# A nanobody against the NI8M subunit

The nanobody covered a surface of the target where strand residues lay beside a C-terminal helix, mixing hydrophobic side chains with charged ones. The target was the NI8M subunit of mitochondrial NADH:ubiquinone oxidoreductase from Saccharomycetales.

Target sequence: MFSKIVFSNAVKELRFHLSQSGPESVTLKQFLTKNYSAIKSNNPQVPLLVREAHGVSPALYARFDYGRESKFELEGKDLNQINDILKTFAE

Starting nanobody: QVQLVESGGGLVQAGGSLRLSCAASGFTFRPIAMGWYRQAPGKEREFVAAILVQARYTYYADSVKGRFTISRDNAKNTVYLQMNSLKPEDTAVYYCAVLTRVGDPRNLEYAYWGQGTQVTVSS

Computed backbone of the complex, before any changes:
């Protein structure tokens, strides 16, 4: 399994977008099924949101200070790559 | 302290290619992201491309997608920008930037900057 991730205080919110039935979102759904509870437990003050919509590509949005936001496109990423993106936000 | 040295700029005809390099040194820990920004005369500095070091995730401004490729040599702490299908609109001073704190890699607040390299694309 993946190591514990504790996010920097610069991270105000993480928001995942995915399609409920789209094949492009299968890996992100697997990642969240396995890891959401542990990540949330380690970061109780950071909103960790999951949004489903028809036809959306899998993505992560990170919100920082002053309302700044970055999008990370997750289509084609494997479980390790998704974890490495989240590690970018760790202290 | 942190030093960023860009190279590879120059004059090139429209449709041509250039490869920029940025050698980074003096970090006490690994950079979070490395990237390229540019500033044309009379304009504000704008984002071009960045790479998240650990995740090896790349970003591009819409105006350069499909034409520019950012890459990094892990061993040399060097980032590259391969610029293909160059247009006169790409004329600018290109700056290397490093983000060493967690933040938005497209936001300038947390970046260290090089002195820049001129890219001129003639029609």
């Amino acid at each position: 399994m993946f190591s514990k991730i504790v996010f920097s205080n610069a991270v105000k919110e993480l928001r995942f977008h995915l399609s409920q039935s789209g094949p492009e979102s299968v890996t992100l759904k697997q990642f969240l099924t396995k890891n959401y509870s542990a990540i949330k437990s380690n970061n109780p003050q950071v909103p960790l949101l999951v949004r489903e919509a028809h036809g959306v590509s899998p993505a992560l949005y990170a919100r920082f200070d002053y309302g700044r936001e970055s999008k990370f496109e997750l289509e084609g990423k494997d479980l390790n790559q998704i974890n490495d993106i989240l590690k970018t936000f760790a202290e | 302290q942190v030093q960023l040295v860009e190279s590879g700029g120059g004059l090139v005809q429209a449709g041509g290619s250039l490869r920029l390099s940025c050698a980074a040194s003096g970090f006490t820990f690994r950079p979070i992201a490395m990237g390229w920004y540019r500033q044309a005369p009379g304009k504000e500095r704008e984002f071009v491309a960045a790479i998240l070091v650990q995740a090896r995730y790349t970003y591009y401004a819409d105006s350069v997608k499909g034409r520019f490729t950012i890459s990094r040599d892990n061993a040399k702490n060097t980032v590259y920008l391969q610029m293909n299908s160059l247009k006169p609109e790409d004329t600018a001073v290109y700056y290397c930037a490093v983000l060493t704190r967690v933040g938005d890699p497209r936001n300038l607040e947390y970046a260290y900057w090089g002195q820049g390299t001129q890219v001129t694309v003639s029609s």

All structures and binding effects were computed, not measured. Numbering ran sequentially along each chain, without an antibody scheme. Every edit was made in the binder, and each design was compared with its parent, the best design up to that point.

## p.Ala55Val and p.Tyr57Glu

With these edits, the binder ended up binding worse in the prediction. In CDR2, Ala55 had rested on the target's helical Asp84 and Ile85, while Tyr57 lay against Phe72, Glu73 and Lys77 and hydrogen-bonded to the Glu73 backbone. No reliable pose emerged, but valine may have crowded the helix, and glutamate gave up the ring.

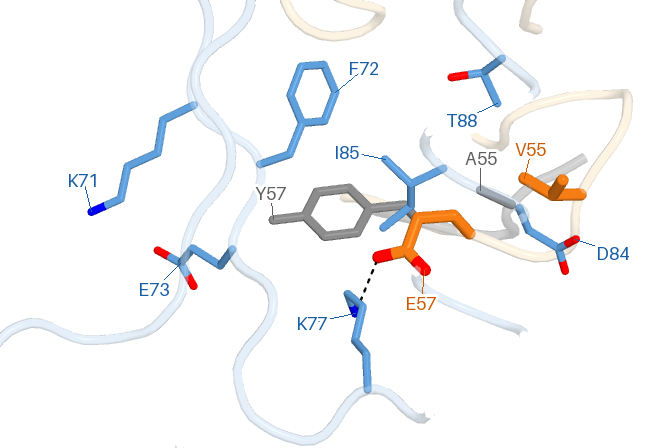
The p.Tyr57Glu and p.Ala55Val sites near target Phe72, Glu73 and Ile85, with old side chains gray, new ones orange and target residues blue. Throughout, dashed lines are the polar contacts of just the one model drawn; the discussion ignores those that don't recur across predictions.

## p.Ile32Leu, p.Tyr57Lys and p.Glu109Asn

This variant, built from the unchanged parent, was predicted to be much the weaker binder. Ile32 had only grazed target Thr88, but CDR3's Glu109 had formed a salt bridge with target Arg68, which neutral asparagine could not reproduce. The binding geometry became uncertain, plausibly through losing both that charge and the Tyr57 ring.

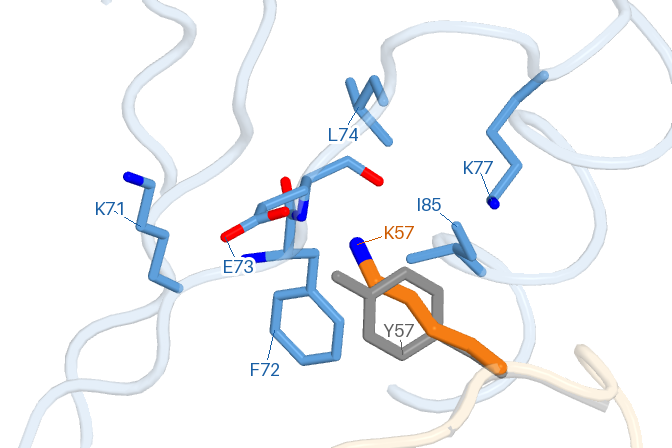
p.Tyr57Lys near target Phe72 and Lys77, overlaid on the parent's pose.

## p.Tyr57Asn, p.Gly103Ser and p.Arg106Leu

Once these edits were introduced, the modelled interaction weakened sharply. Asparagine offered less packing surface than Tyr57, serine enlarged a residue that had brushed target Phe64, and leucine lacked the side-chain donors of Arg106, which had bonded to the target's Glu69 backbone. Without a dependable pose, these costs could not be separated.

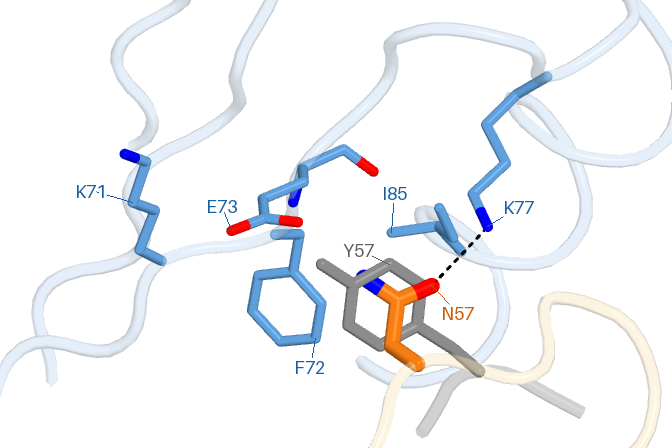
p.Tyr57Asn beside target Phe72, Glu73 and Lys77.

## p.Ala55Ser and p.Val102Gly

The short version for this pair: much worse predicted binding. Val102 had packed against target Ser8 and Phe89, and glycine left no side chain to do so. Serine also brought a hydroxyl toward the target's nonpolar Ile85. Either could explain why no convincing complex was found.

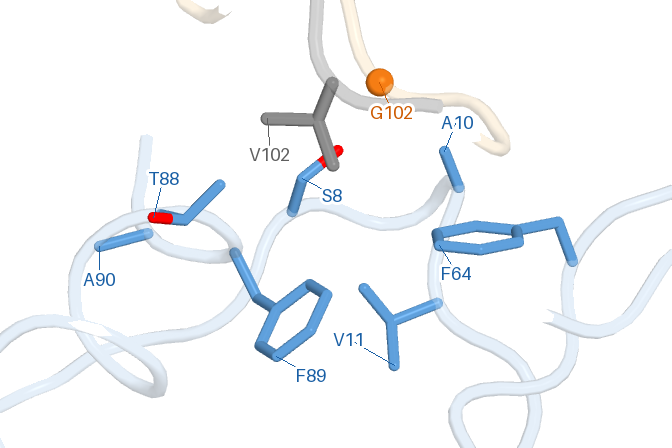
p.Val102Gly near target Ser8 and Phe89, superimposed on the parent's pose.

## p.Leu52Arg, p.Gly103Asp and p.Tyr110Asp

Here the binder ended up with far worse predicted binding. Leu52 had nestled against target Phe72 and Thr88, whereas Tyr110 had made no lasting contact. The pose was unresolved, perhaps because arginine and Asp103 put charges beside the target's Phe72 and Phe64 rings.

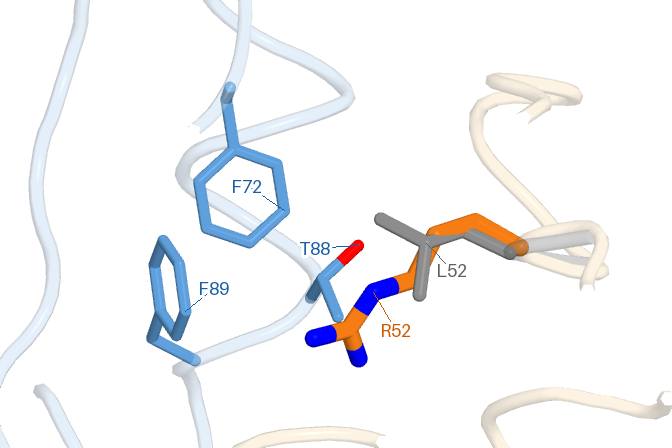
p.Leu52Arg near target Phe72 and Thr88, placed on the parent's pose.

## p.Leu52Met, p.Ala55Ile and p.Val102Leu

This design was the weaker binder in the model. All the edits kept hydrophobic character at packing positions, yet the binder could not be placed reliably. Shape probably mattered as well as hydrophobicity, for instance where isoleucine replaced the small alanine against the target helix.

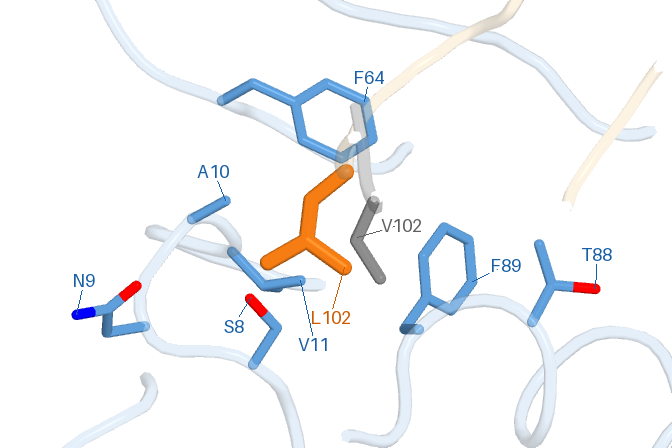
p.Val102Leu near target Ala10 and Phe89, overlaid on the parent's pose.

## p.Tyr57Trp, p.Gly103Phe and p.Glu109Tyr

With these aromatics introduced, the computed interaction weakened greatly. Tryptophan lacked the hydroxyl that probably bonded to target Glu73, phenylalanine added bulk near target Phe64, and tyrosine removed the charge paired with target Arg68. No trustworthy pose remained, and the starting nanobody stayed the parent.

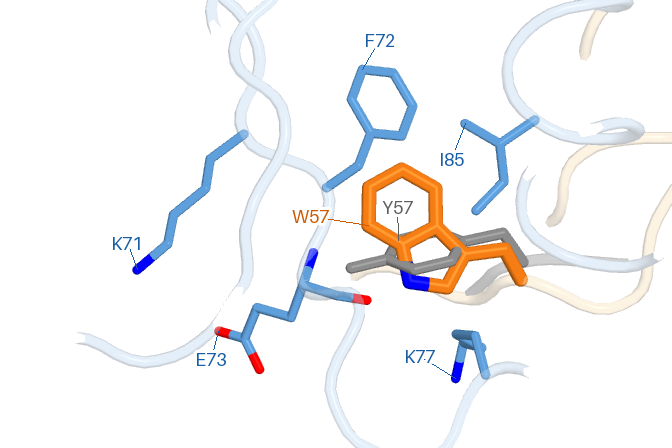
p.Tyr57Trp beside target Phe72 and Glu73, superimposed on the parent's pose.

## p.Gln54Leu and p.Asn107Gly

In short, these edits were predicted to improve binding. Leu54 packed on target Lys87 as glutamine had, and may have better suited the hydrocarbon stem of that lysine. Gly107 gave up only a glancing contact with target Arg68. Neither edit was tested alone, and both were carried forward.

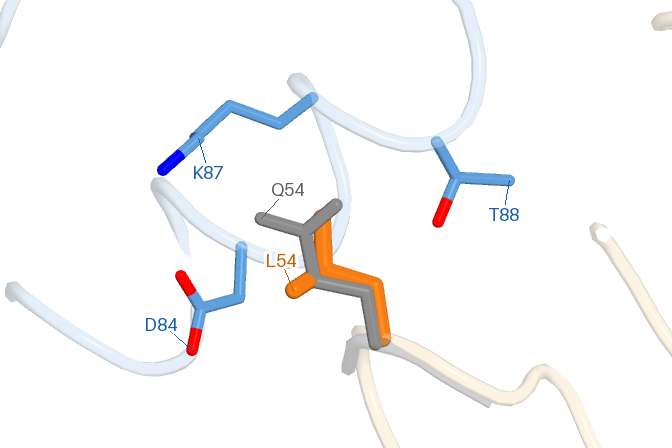
p.Gln54Leu beside target Asp84, Lys87 and Thr88.

## p.Arg56Asn and p.Asp104Pro

As for this pair, the binder was expected to bind far worse. Arg56 had no persistent target contact, while Asp104 had packed on target Phe64 and hydrogen-bonded to Ser70. Proline could not supply that side-chain bond, but with the pose undefined, the cause stayed open. Neither edit was kept.

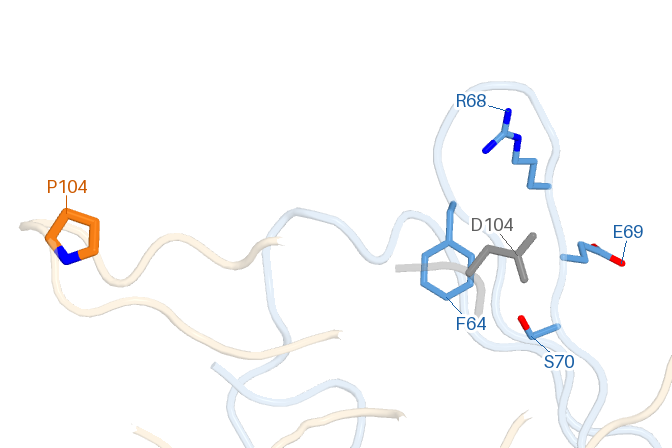
p.Asp104Pro near target Phe64 and Ser70, placed on the parent's pose.

## p.Val102Leu and p.Arg106Gln

Against its parent, this variant was the weaker predicted binder. Leu102 kept target Ala10 and Phe89 and reached Phe64 and Thr88, but lost Ser8, while the binder's Asp104 lost its packing on Phe64. The longer side chain may have displaced its neighbour. Position 106 made no sustained contact in either design.

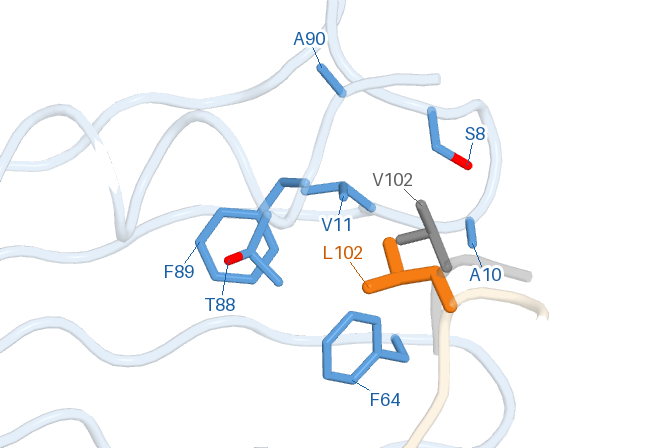
p.Val102Leu among target Ser8, Ala10, Phe64 and Phe89.

## p.Phe29Ser, p.Asp104Pro and p.Arg106Thr

Once these edits were made, the predicted interaction strengthened greatly, and all were carried forward. Pro104 lost the hydrogen bond to target Ser70 but packed on Phe64 and Arg68, and may have stiffened CDR3. Positions 29 and 106 made no regular target contact before or after. Since the same proline had accompanied a steep decline alongside p.Arg56Asn, its partner edits evidently mattered, in ways the contacts did not explain.

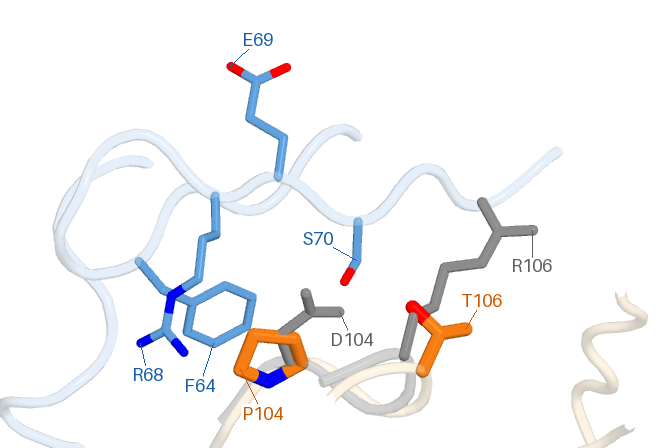
p.Asp104Pro and p.Arg106Thr near target Phe64, Arg68 and Ser70.

## p.Leu52Val, p.Tyr57Phe and p.Pro105Thr

The short version here: binding was expected to be much poorer. Valine shortened the reach toward target Phe72 and Thr88, phenylalanine removed the Tyr57 hydroxyl, and threonine replaced a proline that had skimmed target Ser70. The model found no firm pose, suggesting that an aromatic ring at 57 was not enough amid these changes.

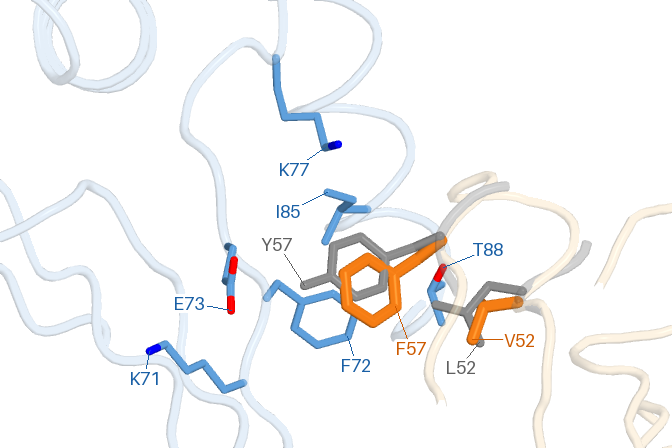
p.Tyr57Phe and p.Leu52Val near target Phe72, Glu73 and Thr88, overlaid on the parent's pose.

## p.Leu52Phe, p.Pro104Ile and p.Pro105Val

With this set, the binder ended up far worse in computed binding. Phenylalanine may have been too bulky against target Phe72 and Thr88, and replacing both prolines may have loosened the loop that met target Phe64 and Arg68. No secure placement was available to test either idea.

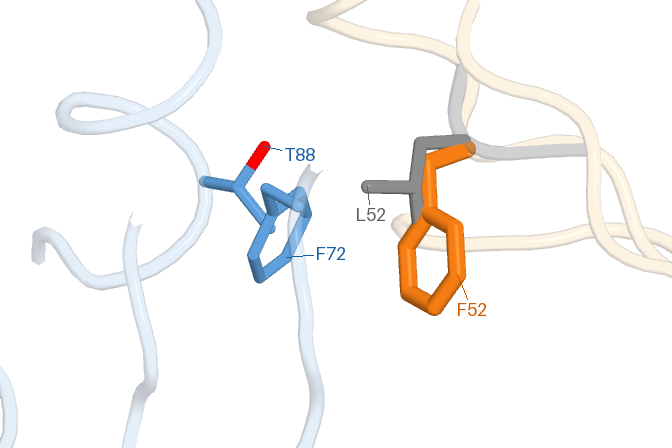
p.Leu52Phe beside target Phe72 and Thr88, superimposed on the parent's pose.

## p.Leu52Ile, p.Tyr57Pro and p.Pro104Leu

This design was predicted to be a much weaker binder than its parent. Isoleucine moved the branch point of a side chain packed on target Phe72, Pro57 removed both ring and hydroxyl, and Leu104 relaxed the CDR3 backbone. Any of these might have left the complex as poorly defined as it was.

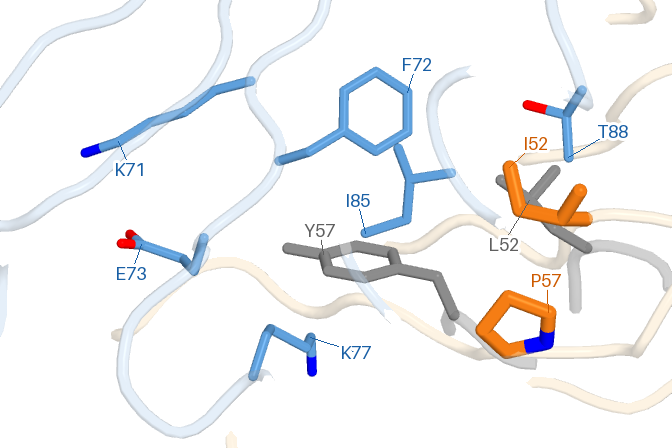
p.Leu52Ile and p.Tyr57Pro near target Phe72, Glu73 and Thr88.

## p.Leu52Phe, p.Tyr57Pro and p.Tyr59Trp

On introducing these edits, the modelled interaction weakened severely. Tyr59 had packed on target Phe72 and hydrogen-bonded to the Lys71 backbone, so every edit altered a side chain touching Phe72. That combined disturbance plausibly explained the lack of a credible pose, and the parent was retained.

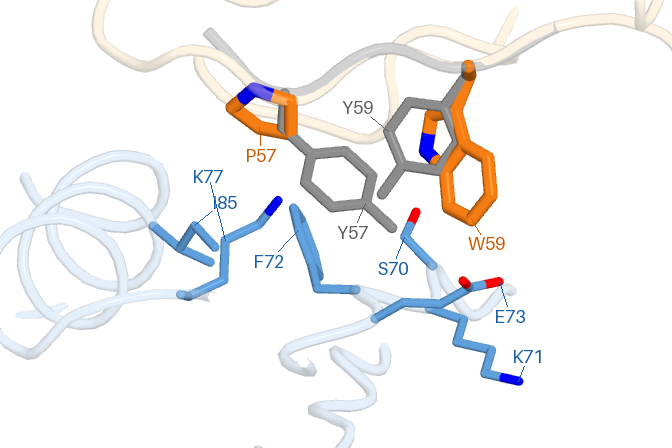
p.Tyr57Pro and p.Tyr59Trp near target Lys71, Phe72 and Glu73, placed on the parent's pose.

## p.Pro31Ile, p.Tyr59Ile and p.Ala111Asp

In brief, predicted binding improved, and these edits were kept. Ile59 lost the bond to target Lys71 and only brushed Phe72, while positions 31 and 111 remained without steady contacts. Elsewhere, the binder's Arg30 gained hydrogen bonds to the backbone of target Thr88 and Ala90, and Tyr57 gained packing on Ile85. Removing the neighbouring proline may have let Arg30 in CDR1 reposition, though no edit was isolated.

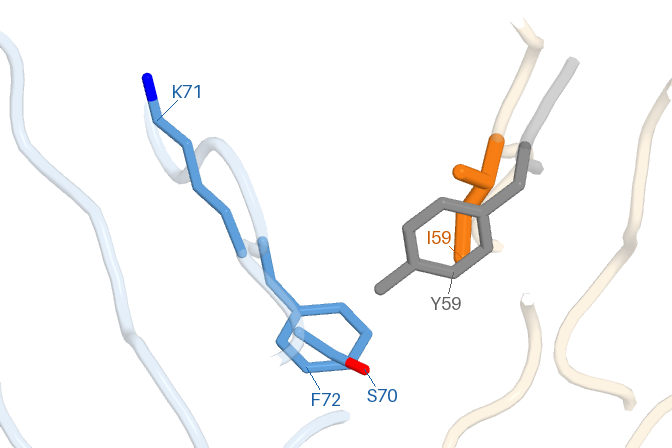
p.Tyr59Ile beside target Ser70, Lys71 and Phe72.

## The final design and what the target favored

The best design carried p.Phe29Ser, p.Pro31Ile, p.Gln54Leu, p.Tyr59Ile, p.Asp104Pro, p.Arg106Thr, p.Asn107Gly and p.Ala111Asp. It was predicted to bind far better than the starting nanobody, with a confidently modelled interface.

Final nanobody: QVQLVESGGGLVQAGGSLRLSCAASGFTSRIIAMGWYRQAPGKEREFVAAILVLARYTIYADSVKGRFTISRDNAKNTVYLQMNSLKPEDTAVYYCAVLTRVGPPTGLEYDYWGQGTQVTVSS

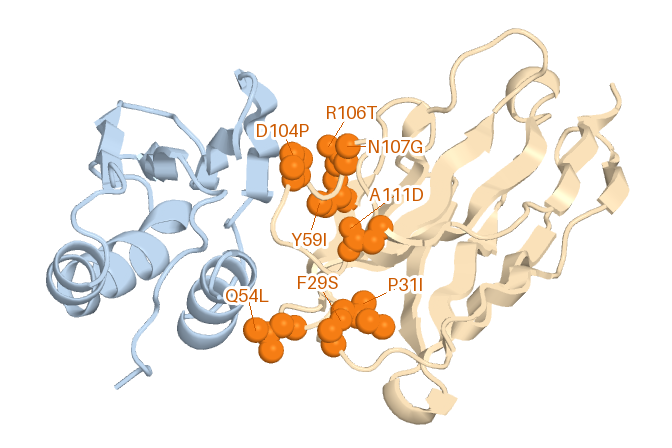
The final complex, with the target pale blue, the binder pale orange and side chains that differ from the start as orange spheres.

The predictions favored a closely fitted, largely nonpolar CDR2: Leu52 on target Phe72 and Thr88, Leu54 on Asp84 and Lys87, and a small Ala55 on Asp84 and Ile85. At binder position 57 they favored tyrosine, which packed on Phe72, Lys77 and Ile85 while bonding to the Glu73 backbone. The tyrosine at 59 was dispensable.

In CDR3, they favored compact Val102 against target Ser8, Ala10 and Phe89, Pro104 against Phe64 and Arg68, Pro105 against Phe72, and an acidic Glu109 opposite Arg68. In CDR1, Arg30 supplied hydrogen bonds to the backbone at the target's C-terminal end.

Because edits always came in groups, the cautions were inferences. The predictions argued against replacing Leu52 or Tyr57, even conservatively, enlarging Ala55 or Gly103, resizing Val102, or removing the charge of Glu109.